# Mutating an antibody against dynein light chain

A lone phenylalanine sits in a loop amid the charged and aliphatic helical side chains of this site on dynein light chain from Cafeteria roenbergensis. The binder is an antibody Fv. All structures and binding outcomes here are computed, not measured.

Target sequence: MSDTKRVRIGTAVVNISTMSPAMARQAVDLATKAVRNEFTEKEMAAAIKAGMKELHPADTWHCFVGRKFSCYVSYEDGKFIYFYLGQMGVVVFAS

Starting binder: VH: QVQLQQPGAELVKPGASVKLSCKASGYNSKYYMFHWVKQRPGHGLEWIGEINPHNSSTNYNEKIQKKATLTADKSSSTAFMQLSSLTSEDSAVYYCARDLLALAFKVWGAGTTVTVSS VL: DILLTQSPAILSVSPGERVSFSCRASQSVLGGVHWYQQRTNGSPRLLIKYASQTVSGIPSRFSGSGSGTDFTLSINSVESEDIANYYCQQTYSDEITFGSGTKLEIK

Co-folded model of the target and the binder:
């Protein structure tokens, strides 16, 4: 599979994911619903973090939301996703 | 622990309006939404819509005739649904529910039974 | 929107039997459906989310499976307290929908 092939989950364009399909869908669903309910970027990051903790309570979750940023983080194997909803970038990971 | 309190029954006349309430007890994050679900006697569950109680953003079921207007009062942690121009088809139990970003509806009210009769 | 069809409308079983509830979606539901129990005069109670994920406080006799368009809720040993209506729900699309329901009766 070419690295240039666009991967989509709903309306999200996945940049990179180490997550299982189910976990990736959960992260994307949280973000999509936050946008639909007109959350600010700060509220969105907080809600996604809280939602992932509810779904996976054994892990410690983090979330970045914004239109222009770079990040370099350590994360648990299989628990990182970076996707876009339109121009909005969303990073979700466990450490 | 969050609980949702709804009045048990409302008796109204055809053509009138009614405003149903759903009060959340327990401290809530602004990330939890209110949802409303209709159940006619002998029928299944029908999603009406949702409201963000902190910014009043609403989304409605576009497949049904709009009867409902959703509002919220964040200071009292209460959501409201006003049903207008009532007919016998609006006789139903109306549930409110909450969950984080509508992942799955974990918390439900006991429902308000609305009876539309002459 | 996504139509959820549940079959059969009524299941009648004896205590201790295994029972399965079927939910079929009109199109693929990525992430699966959620399952609810509703006893007579009660409000819905979440049993299973995302097709197969357990919910805290729900007896282990309840389980879920399936993907794509076909989903199943199972009770491995039915108890009298399980007399209820069972509904599937999808939240994948913007318009949340529920299945038509299956009533469980105990012989």
């Amino acid at each position: 599979m070419s690295d240039t092939k666009r991967v989509r989950i709903g309306t999200a364009v996945v940049n990179i994911s180490t997550m299982s399909p189910a976990m990736a869908r959960q992260a994307v669903d949280l973000a999509t619903k936050a946008v639909r309910n007109e959350f600010t970027e700060k509220e969105m990051a907080a809600a996604i973090k809280a939602g992932m903790k509810e779904l996976h309570p054994a892990d410690t979750w983090h979330c970045f939301v914004g239109r222009k940023f770079s990040c370099y983080v350590s994360y648990e194997d299989g628990k990182f996703i970076y996707f876009y909803l339109g121009q909005m970038g969303v990073v979700v990971f466990a450490s | 622990q969050v609980q949702l309190q709804q009045p048990g029954a409302e008796l109204v006349k055809p053509g009138a309006s009614v405003k149903l309430s759903c009060k959340a007890s327990g401290y809530n994050s602004k990330y939890y939404m209110f949802h409303w679900v209709k159940q006619r006697p002998g029928h299944g569950l029908e999603w009406i819509g949702e409201i963000n109680p902190h910014n009043s953003s609403t989304n409605y079921n576009e497949k049904i005739q709009k009867k409902a207007t959703l509002t919220a009062d964040k200071s009292s942690s209460t959501a409201f649904m006003q049903l207008s121009s009532l007919t016998s088809e609006d006789s139903a139990v109306y549930y409110c529910a909450r969950d984080l970003l509508a992942l799955a509806f974990k918390v439900w009210g006991a429902g308000t039974t609305v009876t539309v009769s002459s | 929107d996504i139509l959820l069809t549940q079959s059969p409308a009524i299941l009648s079983v004896s205590p201790g039997e295994r029972v399965s509830f079927s939910c079929r979606a009109s199109q693929s539901v990525l992430g699966g459906v959620h399952w609810y129990q509703q006893r007579t005069n009660g409000s819905p109670r979440l049993l299973i989310k995302y097709a197969s994920q357990t919910v805290s406080g729900i007896p282990s006799r309840f389980s879920g499976s399936g993907s794509g368009t076909d989903f199943t809720l199972s009770i491995n040993s039915v108890e009298s307290e399980d007399i209820a209506n069972y509904y599937c729900q999808q939240t994948y699309s913007d318009e949340i929908t529920f299945g038509s329901g299956t009533k469980l009766e105990i012989k």

H: and L: mark the binder's heavy and light chains, each numbered sequentially. Unprefixed residues belong to the target. The starting binder is the first lead.

## H:Tyr31Arg, H:Asn52Gly

Problem: Give a verdict on these mutations: tighter, looser, or same binding?

Solution: Looser, as modelled. In CDR-H1, arginine keeps tyrosine's contacts with Phe39 and Ala47 but loses Glu43 and Ala46. In CDR-H2, glycine forfeits a hydrogen bond to Asn37's backbone.

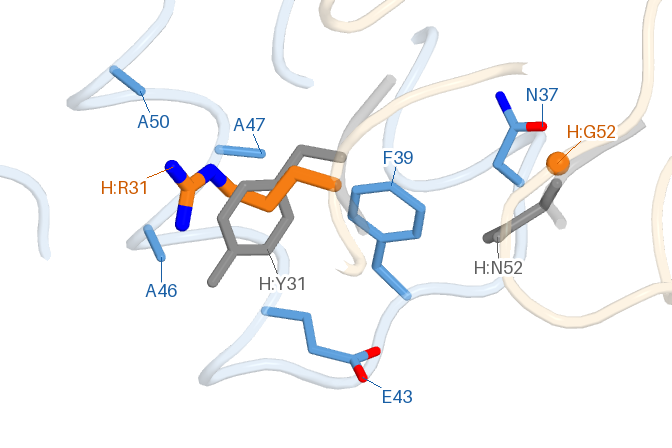
H:Tyr31Arg and H:Asn52Gly near Asn37 and Phe39, with old side chains gray, new ones orange and target residues blue. In every panel, a dashed line is a polar contact in that particular model; the text goes by what most predictions agree on, which may be fewer bonds.

## H:Tyr31Gly, H:Tyr32Phe

Problem: What does this CDR-H1 pair do to binding?

Solution: It greatly weakens predicted binding. The pose is too uncertain to interpret, though removing the ring that lies against Phe39 is a plausible cause.

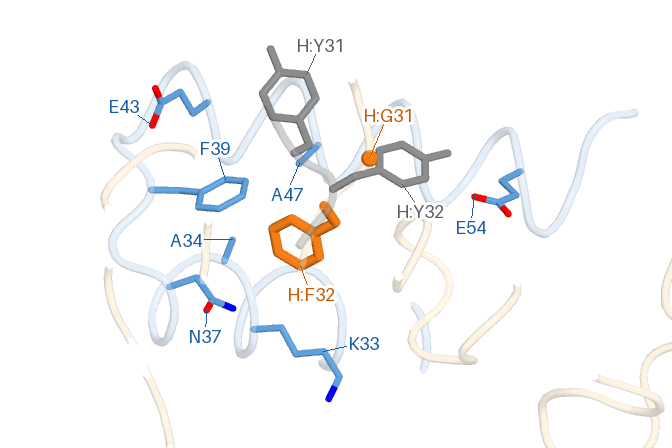
H:Tyr31Gly and H:Tyr32Phe laid onto the earlier pose, near Phe39 and Glu54.

## H:Met33Asp, H:Ala102Ile, L:Tyr92Phe

Problem: Would you keep this design or drop it?

Solution: Keep it; predicted binding improves, making it the current lead. Where methionine rests against Asn37, H:Asp33 hydrogen-bonds to it and salt-bridges Lys33, which H:Asp99 now also engages. In CDR-H3, isoleucine trades alanine's Lys33 contact for Asp29 and Leu30. In CDR-L3, phenylalanine keeps Arg25 and adds Gly10. Charge pairing and added packing may both contribute.

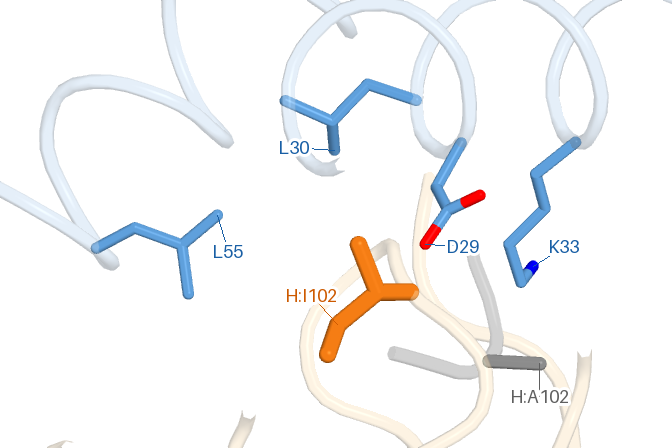
H:Ala102Ile near Asp29, Leu30 and Lys33.

## H:Asn52Ser, H:Asn55Lys, L:Val33Leu

Problem: Predict how these mutations affect complex formation.

Solution: It is predicted to be strongly disfavoured. H:Ser52 gains a hydrogen bond to Asn37, but H:Lys55 exchanges one to that residue's backbone for contact with Glu38. H:Ile102 loses Leu30. Neither residue at L:33 steadily touches the target.

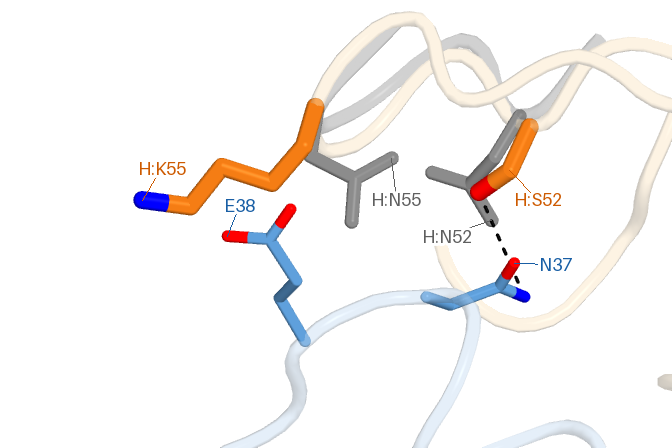
H:Asn55Lys and H:Asn52Ser near Asn37 and Glu38, with the old binder laid onto the new pose.

## H:Leu100Asn, H:Leu101Ile, H:Leu103Tyr

Problem: Up, down, or flat: binding after these CDR-H3 mutations?

Solution: Down, by prediction. H:Asn100 largely loses Glu54, and H:Ile101 moves from Ala50 and Gly51 to Leu55. Tyrosine adds a hydrogen bond to Arg36, but H:Asp33's salt bridge disappears. These losses may outweigh the gain.

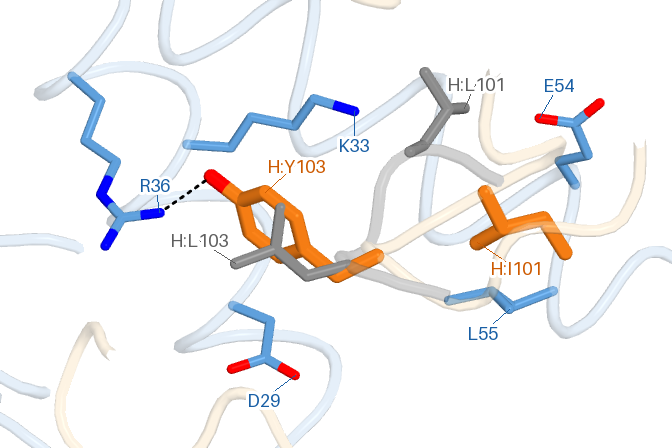
H:Leu101Ile and H:Leu103Tyr near Arg36 and Leu55, with the old binder laid onto the new pose.

## H:Leu103Trp, L:Gln53Thr

Problem: Tighter, looser, or same binding with this pair?

Solution: Tighter, as modelled, and this becomes the current lead. Leucine touches only Lys33, whereas tryptophan spans Thr32, Lys33 and Arg36; a broad aromatic face plausibly suits those long cationic side chains. In CDR-L2, threonine gives up hydrogen bonds to Gln26 and Leu55's backbone.

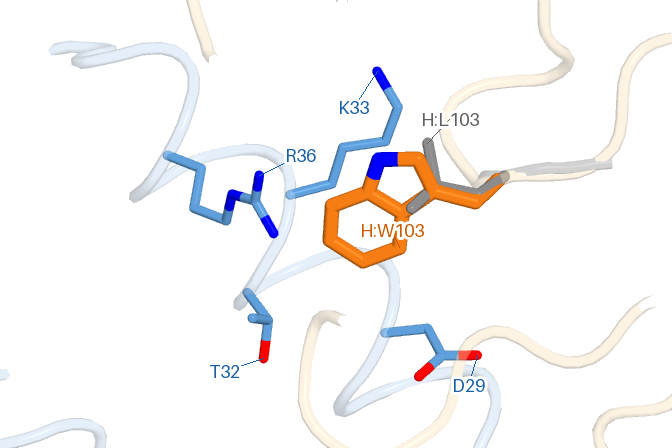
H:Leu103Trp near Thr32, Lys33 and Arg36.

## H:Tyr31Ser, H:Asn52Ser

Problem: What do these serines do to binding?

Solution: They weaken predicted binding. H:Ser31 only grazes Phe39, abandoning Glu43, Ala46 and Ala47. H:Ser52 swaps Phe39 contact for an Asn37 hydrogen bond. Serine seems too small to cover this patch.

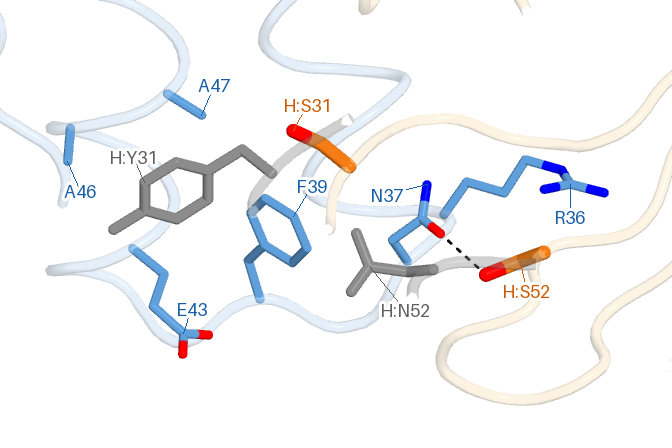
H:Tyr31Ser and H:Asn52Ser near Asn37, Phe39 and Ala47.

## H:Asn55Lys, H:Leu100Phe

Problem: Would you keep this pair or drop it?

Solution: Keep it; predicted binding improves, and it becomes the current lead. Lysine trades the Asn37 backbone bond for Phe39 packing and a Glu43 salt bridge, and H:Lys30 engages both too. Phenylalanine lies against Glu54, which leucine only brushes. H:Lys55 lacks that bridge in its earlier appearance beside H:Ser52, so its value may depend on its neighbours.

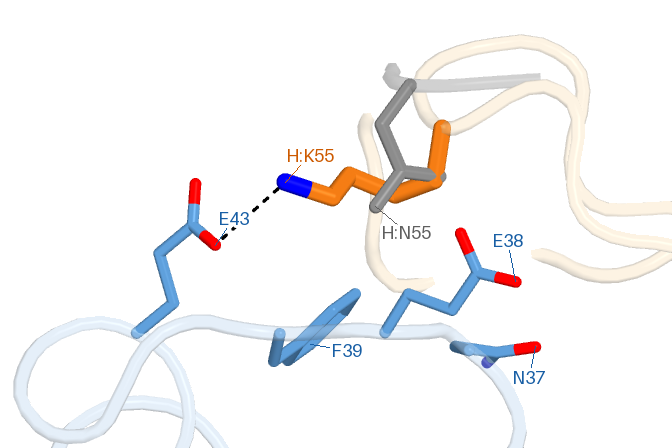
H:Asn55Lys near Asn37, Phe39 and Glu43.

## H:Ser57Asn, L:Gly31Asn

Problem: Predict how these asparagines affect complex formation.

Solution: It is predicted to be disfavoured. In CDR-H2, H:57's hydrogen bond moves from Asn37 to Arg36's backbone. In CDR-L1, L:Asn31 newly reaches Ala22 and Arg25. However, H:Lys30 loses Phe39 and Glu43, perhaps the greater cost.

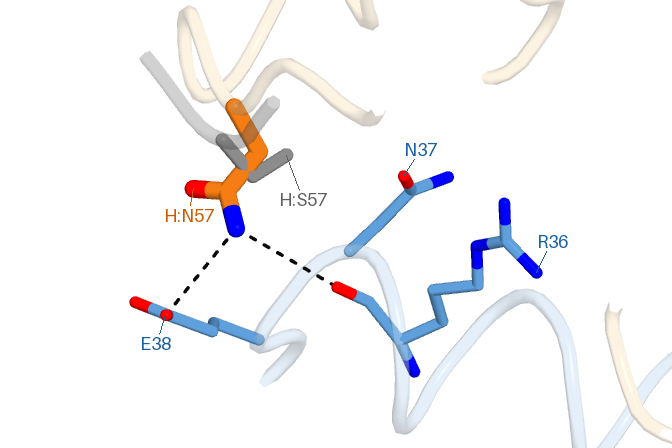
H:Ser57Asn near Arg36, Asn37 and Glu38.

## H:Ser57Asn, L:Thr53Met

Problem: Up, down, or flat: binding after this pair?

Solution: About flat, by prediction, so the current lead stays. Asparagine keeps Asn37, loses Glu38 and bonds to Arg36's backbone. Methionine newly reaches Leu55, without a net benefit for the pair.

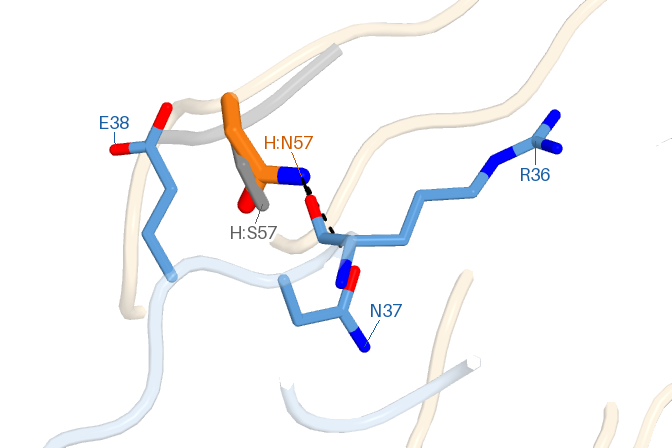
H:Ser57Asn beside Arg36, Asn37 and Glu38.

## H:Trp103Leu, H:Phe105Met, L:Thr53Met

Problem: Give a verdict: tighter, looser, or same binding?

Solution: Looser, as modelled. Leucine loses tryptophan's hold on Thr32, Lys33 and Arg36, while L:Met53 again meets Leu55. The missing indole is a likely cause, though H:105, without steady target contact either way, could affect CDR-H3's shape.

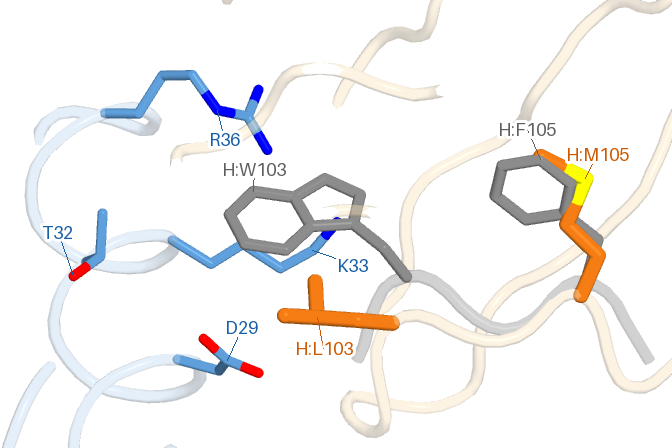
H:Trp103Leu and H:Phe105Met with Thr32, Lys33 and Arg36.

## H:Ser57Asn, H:Trp103Leu, L:Ile96Tyr

Problem: What do these mutations do to binding?

Solution: They greatly weaken predicted binding. H:Leu103 leaves tryptophan's patch for Glu54 and Leu55, and H:57's hydrogen bond shifts from Asn37 to Glu38. In CDR-L3, the new tyrosine merely skims Lys33 and Arg36, apparently no substitute for tryptophan.

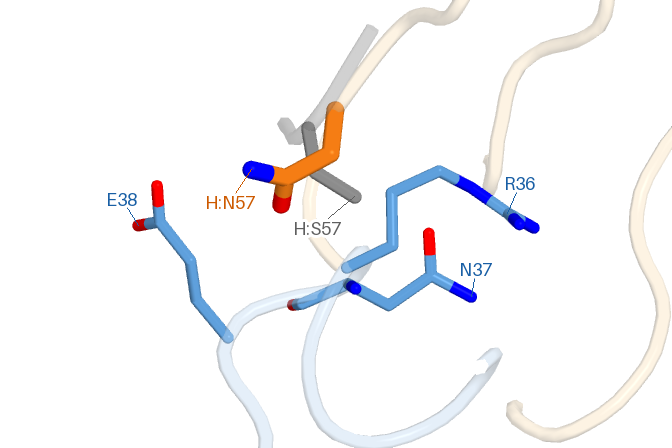
H:Ser57Asn with Arg36, Asn37 and Glu38.

## H:His54Lys, L:Gly31Asn

Problem: Would you keep this design or drop it?

Solution: Drop it; predicted binding suffers badly. Both positions gain contacts: H:Lys54 salt-bridges Glu43 and L:Asn31 touches Ala22. Yet H:Lys30 loses Phe39 and Glu43, suggesting that the lysines compete.

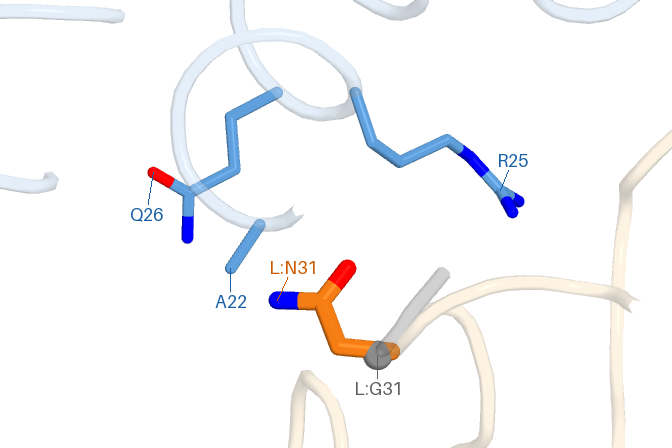
L:Gly31Asn near Ala22, Arg25 and Gln26.

## H:Asn52Ser, H:His54Lys

Problem: Predict how this CDR-H2 pair affects complex formation.

Solution: It is predicted to be disfavoured. Serine adds an Asn37 hydrogen bond, and H:Lys54 engages Phe39 and Glu43. H:Lys30 loses packing against both, and H:Lys55 leaves Phe39, again suggesting crowding.

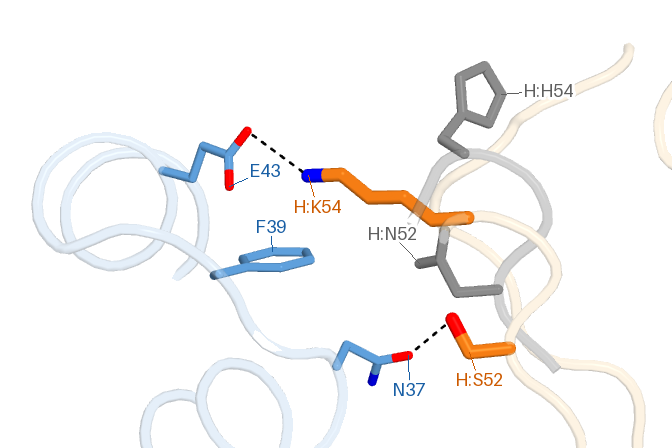
H:Asn52Ser and H:His54Lys near Asn37, Phe39 and Glu43.

## H:Glu50Ser, H:Leu101Met

Problem: Up, down, or flat: binding after these mutations?

Solution: Sharply down, by prediction. Methionine keeps Ala47 and trades Ala50 for Leu30, Lys33, Ala34 and Phe39. But serine removes CDR-H2's salt bridge to Arg36, and H:Asp33 loses its own to Lys33. Wider packing apparently cannot replace these charge pairs.

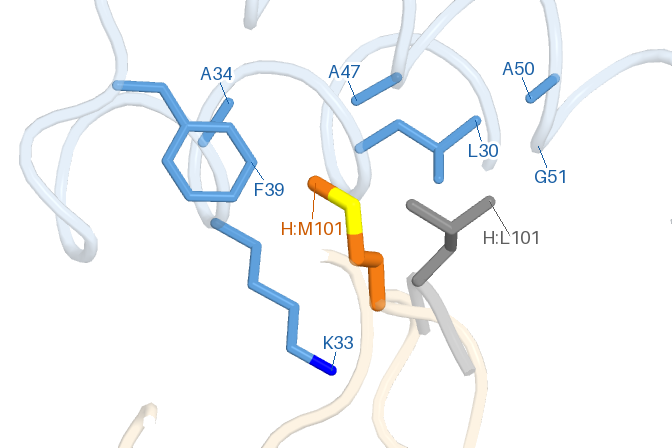
H:Leu101Met among Leu30, Lys33, Phe39 and Ala47.

## L:Gly32Asp, L:Ser93Ala

Problem: Tighter, looser, or same binding with this light-chain pair?

Solution: Much looser, as modelled. Where glycine grazes Arg25, aspartate forms a salt bridge but also approaches the like-charged Asp29. L:93's faint contact moves from Gly10 to Arg36. The pose shifts, possibly through repulsion, and H:Glu50 loses its bridge to Arg36.

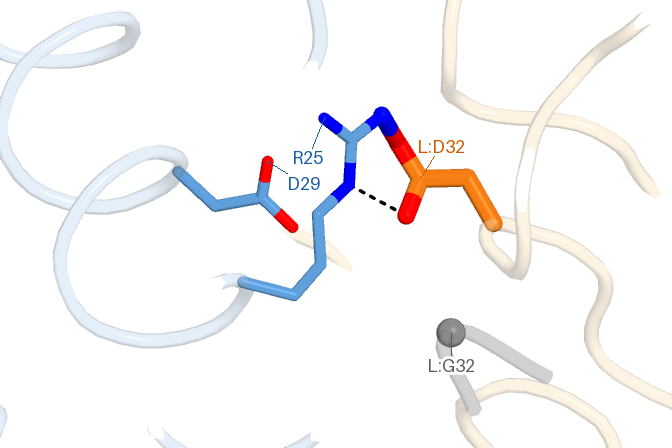
L:Gly32Asp near Arg25 and Asp29.

## What this target wants

The best design carries H:Met33Asp, H:Asn55Lys, H:Leu100Phe, H:Ala102Ile, H:Leu103Trp, L:Gln53Thr and L:Tyr92Phe. Its interface is confidently modelled, and its predicted binding is far better than the starting binder's.

Final binder: VH: QVQLQQPGAELVKPGASVKLSCKASGYNSKYYDFHWVKQRPGHGLEWIGEINPHKSSTNYNEKIQKKATLTADKSSSTAFMQLSSLTSEDSAVYYCARDFLIWAFKVWGAGTTVTVSS VL: DILLTQSPAILSVSPGERVSFSCRASQSVLGGVHWYQQRTNGSPRLLIKYASTTVSGIPSRFSGSGSGTDFTLSINSVESEDIANYYCQQTFSDEITFGSGTKLEIK

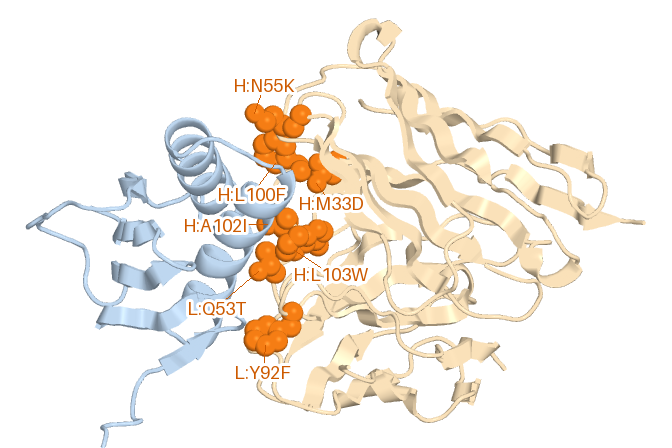
The final complex, with target pale blue, binder pale orange and mutated side chains as orange spheres.

Because the mutations come in groups, individual roles are inferences. The predictions favour acidic side chains at H:33 and H:99 for Lys33, and at H:50 and L:94 for Arg36, with tryptophan at H:103 across both. Around Phe39 and Glu43, they favour tyrosine at H:31 and lysines at H:30 and H:55, while the polar H:Asn52 and H:Ser57 meet Asn37. Hydrophobic residues at H:100 to H:102 cover Leu30, Ala47, Ala50, Glu54 and Leu55, and L:Leu30 and L:Phe92 cover Ile9 and Arg25.

The predictions disfavour designs that shrink H:31, H:52 or H:103, remove the H:50 acid, crowd in another lysine at H:54, or put asparagine at L:31 or aspartate at L:32. Weigh each new contact against those it displaces.